# A helical minibinder against GltC

The site considered here on GltC, an HTH-type transcriptional regulator from Actinomycetes, is mostly helical and mixes nonpolar side chains with charged ones. A binder must cover the former closely enough to exclude water without leaving the latter short of solvent or partners.

Target sequence: MDQWTSHLAPQLRALVELSAHDGHMTQAALALDIPQSSMSRRIHALQTALGVPLLIHDGRTVRLTPEARRLAARARDPLAELDRTLAELTGDADPEHGTVRFGFPLTMGSGHIPDLLAAFRHRHPGIRVLLKQAHGTQLGAELMTGHLDLAVVIPAPERLHHTPIGIQQIQVAVPAGHRLAAAAELRLDELAAETFIANPPSYNLRQLTETWCREAGYTPNIAIEVTEFGTIRELISRGLGIALLPHDDRTLPGICEIPLAGRGRHRSIALAWGTTTRAAPTRRLNDFLLQHFSPTAVNSGETRDA

Starting minibinder, 63 residues: SSSDKLVRIWEALQLAKVLLAFLDEVAKDDDDDDDGGGRAAARERLRRLIRRLVEAFRREMRQ

Modelled complex:
Amino acid sequence: MDQWTSHLAPQLRALVELSAHDGHMTQAALALDIPQSSMSRRIHALQTALGVPLLIHDGRTVRLTPEARRLAARARDPLAELDRTLAELTGDADPEHGTVRFGFPLTMGSGHIPDLLAAFRHRHPGIRVLLKQAHGTQLGAELMTGHLDLAVVIPAPERLHHTPIGIQQIQVAVPAGHRLAAAAELRLDELAAETFIANPPSYNLRQLTETWCREAGYTPNIAIEVTEFGTIRELISRGLGIALLPHDDRTLPGICEIPLAGRGRHRSIALAWGTTTRAAPTRRLNDFLLQHFSPTAVNSGETRDA
Amino acid sequence: SSSDKLVRIWEALQLAKVLLAFLDEVAKDDDDDDDGGGRAAARERLRRLIRRLVEAFRREMRQ
């Protein structure tokens, strides 16, 4: 067998680790528990074997080329899949130990998701969950690139594996003293004259707001753009506008949430992942979330028969 | 053992395919052919390696 074939996996793992440390050779070598000289030799051997420059030397400083970063990104998921497969074949897989990179939406940063994560940690203390919050487009991209292992996404992604887990109702949030605050429900055409507070245009909720208002015959007057939902609610409570927002069990004083009339005033919630095969700790978290995620608990906040 | 050999061959096949796909991508993007001979040689070595690994896998399966 050719000698460089026995070194393919170590060479690619070295590149992936170096890329994860932004080209910092000493940090990457420490993470792999090898000498820096061994790390350097693996990267140079790979560069020579491929005929593609992977490192740039600028005096005493070493940096990754764009090609090296592309190769590392391309190799990350296949190497993880190989490592998992080899662990299963050799009996080394431990479903109760490992790390899961888990993402969830900005609208779910309080209440149900944090409670579930706390419960999961108690049940599976050997599984480390690394958290990221982002809007749906970013979560989807990070699943595709392997930077996340699992995520809750809104709405369900077209190009990723996913399982539907619930529905997020969208309501009108108005100041408590607003003329519409006492309504049992509101049609979107009743809001045409109102001043809106909304997310930036890249957010799904902003796009839904604009789409639904246009279907009702108007373009909403968006006077304030805000990324943080608690801040949106604070501005509403002070009379600066209204918004279409997901239901929040932790209602601020000075706000009323009113149901929207009509069908489809909700967003689908899905659990999504980027790979066909998932590591055992990721499957543990996936199964836990499927078992314990409740759309009714997210939407109501209390049981009826207390 | 025979099972261990199969696993090593399979691993080498998967990684060789990743590298070949990468070199094919670089060839499509590259207007600079100064080192085209080196990359072409690497691609040919990878193709030969894949063929040898497939044959080794078939031999091991027959045992």

All structures and outcomes are computed by comparing predicted complexes, and none is measured. Each step makes one or more swaps in the reference, the best binder so far.

## The start of helix 1 and the helix 2 contacts

The first step is Val7Tyr, in the binder's helix 1. The starting design has no reliable pose, so Val7 has no assignable contacts. Checked in silico, the swap looks like a large upgrade, and it becomes the reference. Tyr7 lies against target Leu82, Thr85, Leu86 and Leu89 and hydrogen-bonds to the Leu82 backbone. Its ring probably covers this nonpolar patch more fully than valine can, while adding a polar anchor.

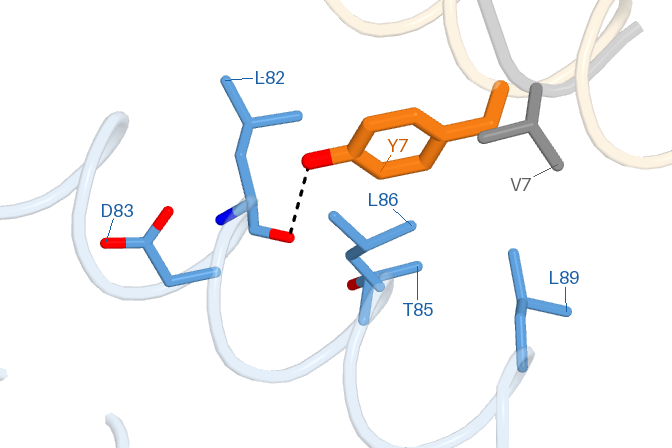
Val7Tyr beside target Leu82, Asp83, Thr85, Leu86 and Leu89, with the old side chain gray, the new one orange and target residues blue. Only one of the repeated predictions is pictured each time, with dashes for its possible hydrogen bonds; only those that persist from model to model count as bonds in the text.

The next step combines Ser3Pro, Gln14Val and Arg39His. Ser3 has no lasting target contact, Gln14 rests on target Leu82, and Arg39, in helix 2, meets target Val52 and hydrogen-bonds to the Gly51 backbone. Predicted binding surpasses that of the reference, and all three swaps are kept. Pro3 makes no steady contact, Val14 stays on Leu82, and His39 retains Val52 without the hydrogen bond. Valine may suit a leucine neighbor better than glutamine does, but no single swap can be credited.

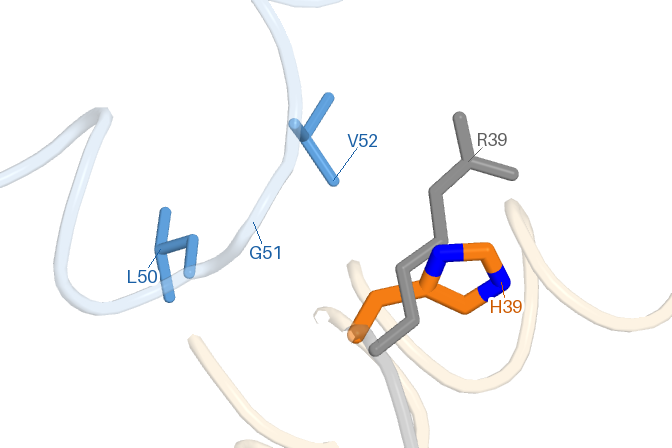
Arg39His near target Leu50, Gly51 and Val52, with the old binder overlaid on the new pose.

Leu53Ile alters a helix 2 residue that only grazes target Thr5. Introducing it brings a steep decline in predicted binding, and it is dropped. Ile53 has no steady target contact. Losing so faint a touch hardly explains the result, though β-branched isoleucine may disturb the binder's own helix packing.

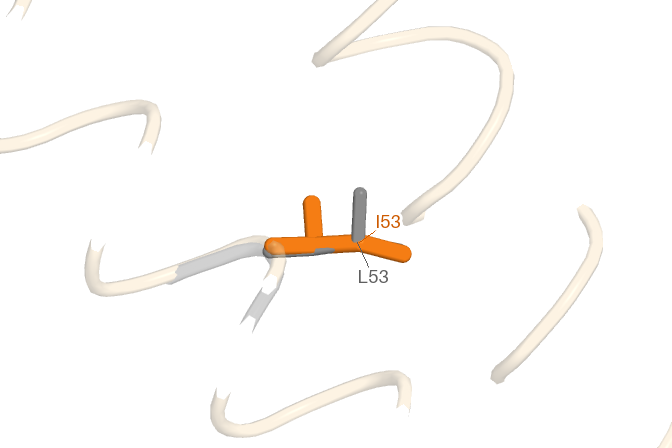
Leu53Ile, with the old binder overlaid on the new pose and no target residue close enough to draw.

Leu23Glu, Ala42Tyr and Arg52Asn are made together. Binder Leu23 and Ala42 both sit against target Leu50, and binder Arg52 forms a salt bridge with target Asp2. The modelled interaction suffers badly, and the set is discarded. No reliable pose remains. A charge beside Leu50, a bulky ring in alanine's space or the loss of the salt bridge could each be responsible.

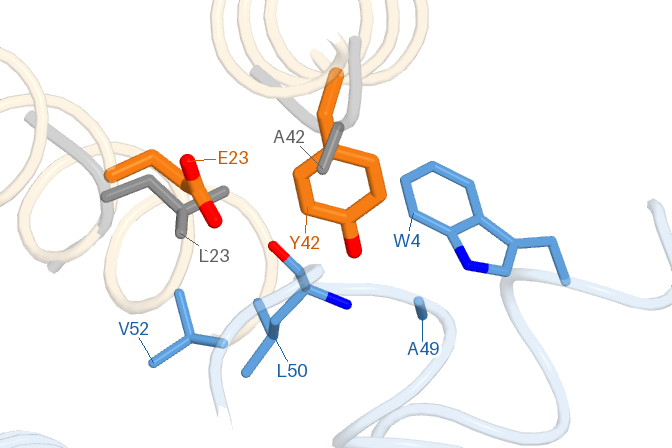
Ala42Tyr and Leu23Glu with target Trp4, Ala49, Leu50 and Val52.

## Around target Leu82, Leu86 and Leu89

Asp4Met comes with Asp30Tyr, which lies in the binder's loop. Neither aspartate contacts the target consistently. In silico the pair looks like an upgrade, and both swaps enter the reference. Met4 reaches target Leu86 and Leu89, while Tyr30 finds no steady partner. Extending the nonpolar cover beside Tyr7 is a plausible cause, although the two swaps are not tested separately.

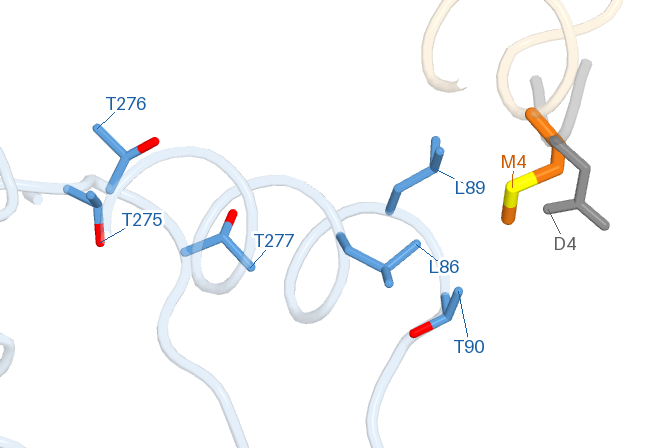
Asp4Met with target Leu86, Leu89, Thr90 and Thr275 to Thr277.

Tyr7Ser replaces the ring that spans target Leu82, Thr85, Leu86 and Leu89 and bonds to the backbone. Predicted binding trails far behind the reference, so tyrosine stays. Ser7 merely brushes Leu86, and binder Met4 loses both its leucine contacts. A new contact between binder Leu49 and target Thr5 does not compensate. Since valine also fares poorly here, the position seems to need a large side chain, which may help seat Met4 too.

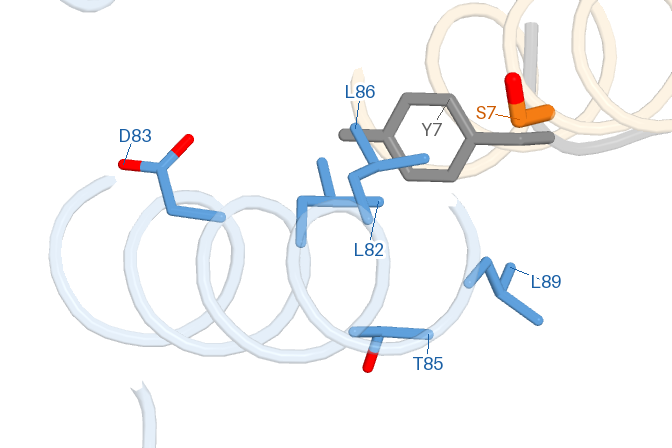
Tyr7Ser beside target Leu82, Asp83, Thr85, Leu86 and Leu89.

Glu11Lys reverses the charge of a residue that touches target Ala9 and Leu82 and pairs with target Arg13. The swap brings no clear shift in predicted binding and is not kept. Lys11 holds only the Leu82 contact, suggesting that the salt bridge contributes little on balance.

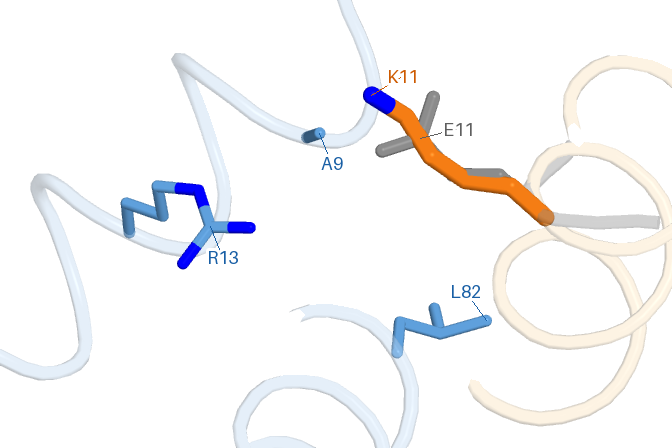
Glu11Lys with target Ala9, Arg13 and Leu82.

## The edges of the interface

Asp29Glu lengthens a residue at the end of helix 1 that just reaches target Arg70. The modelled interaction is essentially unaffected, and the reference stands. Glu29 does form a salt bridge with Arg70, but such a pair may do little more than replace favorable contacts with water.

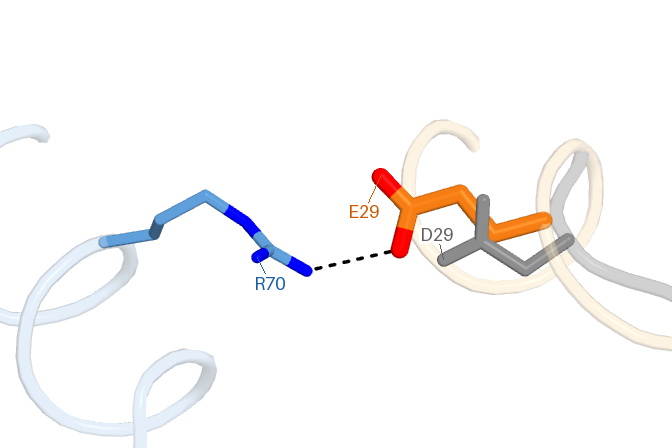
Asp29Glu with target Arg70.

Trp10His and Ala21Glu change residues in light contact with target Leu82 and Arg74, respectively. Computationally this looks like a wash, and neither is retained. His10 meets target Thr275 and Glu21 pairs with Arg74, while binder Tyr7 loses its packing against Leu82. The gains and the loss may cancel, or all may be minor.

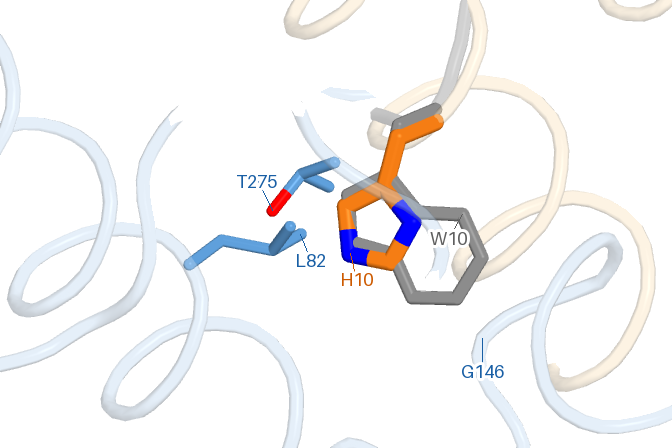
Trp10His with target Leu82, Gly146 and Thr275, with the old binder overlaid on the new pose.

Arg45Gln changes a helix 2 residue that hydrogen-bonds to the backbone of target Ala49. Predicted binding resembles that of the reference, which keeps arginine. Gln45 bonds to target Trp4 instead, so the Ala49 bond appears replaceable.

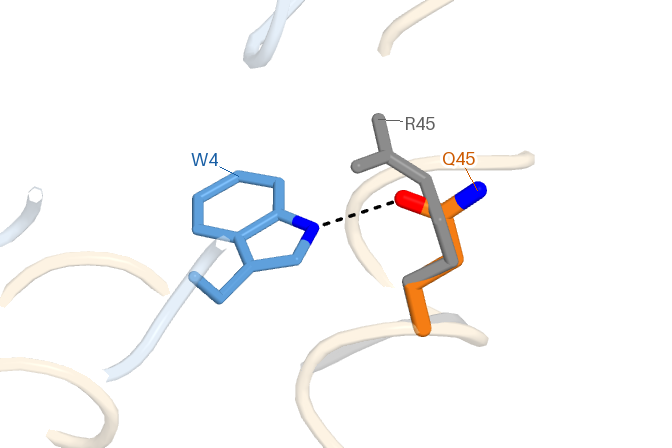
Arg45Gln with target Trp4, with the old binder overlaid on the new pose.

Val26Leu enlarges a helix 1 residue that skims target Val52. Introducing it yields no real shift in predicted binding, and it is set aside. Leu26 rests on target Val52 and Glu67, and binder Glu25 gains a salt bridge with target Arg70. These contacts may be too peripheral to matter.

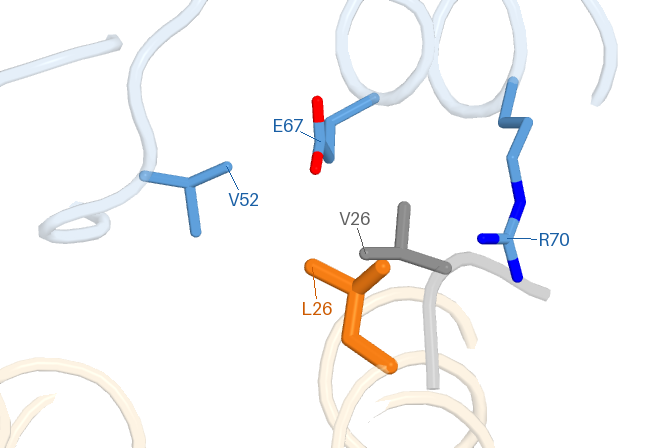
Val26Leu with target Val52, Glu67 and Arg70.

The following step pairs Val26Leu with Arg43Gln. Val26 again starts in slight contact with target Val52, and Arg43 has no steady partner. The computed interaction is about the same, and neither swap is adopted. Leu26 and Glu25 make the same new contacts as before, Gln43 makes none, and binder Arg45 loses its bond to target Ala49. That bond again seems dispensable.

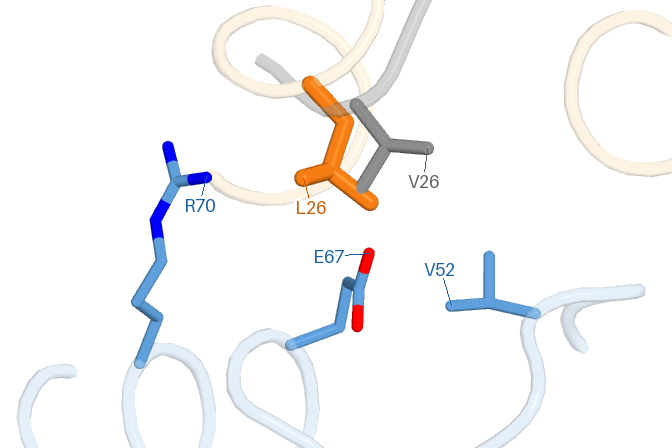
Val26Leu, from the variant with Arg43Gln, beside target Val52, Glu67 and Arg70.

## Along the length of helix 1

Ala12Leu and Glu25Asp are combined with the loop swap Gly36Ser. Ala12 touches target Thr5, Glu25 pairs with target Arg74, and Gly36 has no regular contact. In silico the set looks like an even trade and is not carried forward. Leu12 adds target Leu8, Asp25 keeps the salt bridge, and Ser36 remains unengaged. Binder Leu19 and Val26 gain packing on target Leu8 and Val52, while binder Glu11 and His39 lose target Ala9 and Val52. Packing seems to be redistributed with no net benefit.

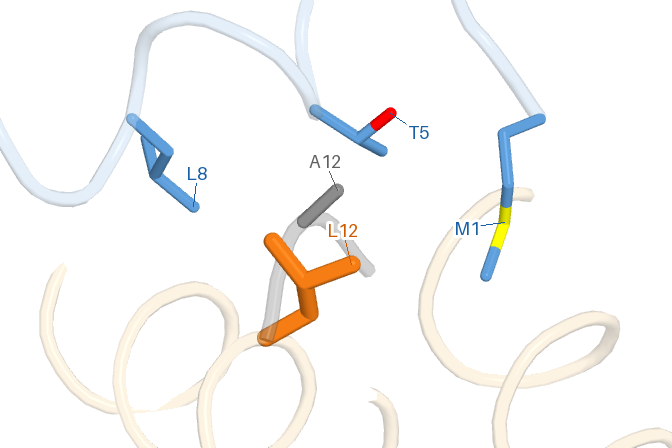
Ala12Leu with target Met1, Thr5 and Leu8.

Another step joins Glu11Arg, Val26Gln and Arg45Met. Glu11 contacts target Ala9, Arg13 and Leu82, Val26 grazes target Val52, and Arg45 bonds to the target Ala49 backbone. Predicted binding is close to that of the reference, which is retained. Arg11 keeps only Leu82, Gln26 hydrogen-bonds to target Arg70, and Met45 lies on target Met1 and Trp4. Binder Phe22 also picks up target Arg74. Together with the earlier steps, this suggests that all three positions tolerate varied chemistry.

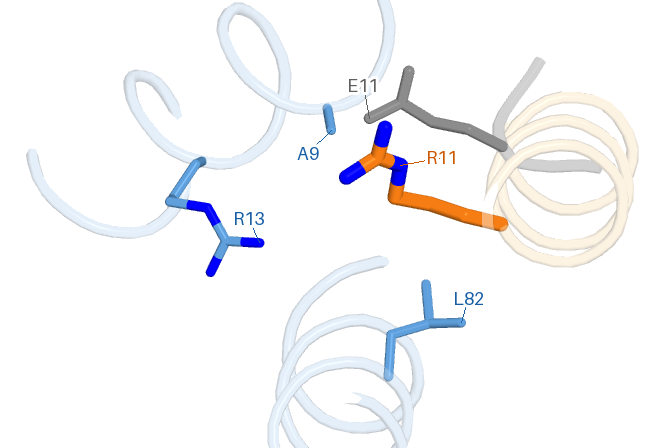
Glu11Arg with target Ala9, Arg13 and Leu82.

## The complete interface

The best design carries Ser3Pro, Asp4Met, Val7Tyr, Gln14Val, Asp30Tyr and Arg39His. It has a confidently modelled interface and is predicted to bind far better than the starting design.

Final sequence: SSPMKLYRIWEALVLAKVLLAFLDEVAKDYDDDDDGGGHAAARERLRRLIRRLVEAFRREMRQ

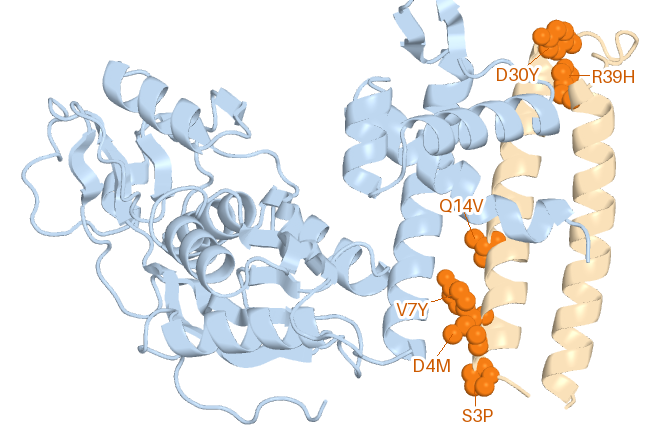
The final complex, with the target pale blue, the binder pale orange and side chains that differ from the start as orange spheres.

The predictions favor a nonpolar face along helix 1, anchored by a large residue at position 7. Tyrosine there covers the target's Leu82, Thr85, Leu86 and Leu89 and bonds to the backbone, whereas valine and serine fare far worse. Met4 and Val14 add nonpolar cover on either side, though each arrives with other swaps.

Binder Leu15, Val18, Leu19 and Phe22, never varied, continue this face across target residues including Leu12, Leu50, Leu71, Pro78 and Leu79, and binder Leu46 covers target Trp4. The models also favor keeping the binder's nonpolar Leu23 and small Ala42 against target Leu50, with binder Arg52 opposite target Asp2, although these are tested only as a group.

Binder positions 11, 26 and 45 appear permissive, and extra salt bridges to target Arg70 or Arg74 bring no predicted gain. The changes to avoid are a small residue at position 7, isoleucine in place of Leu53, and the combination of Glu23, Tyr42 and Asn52.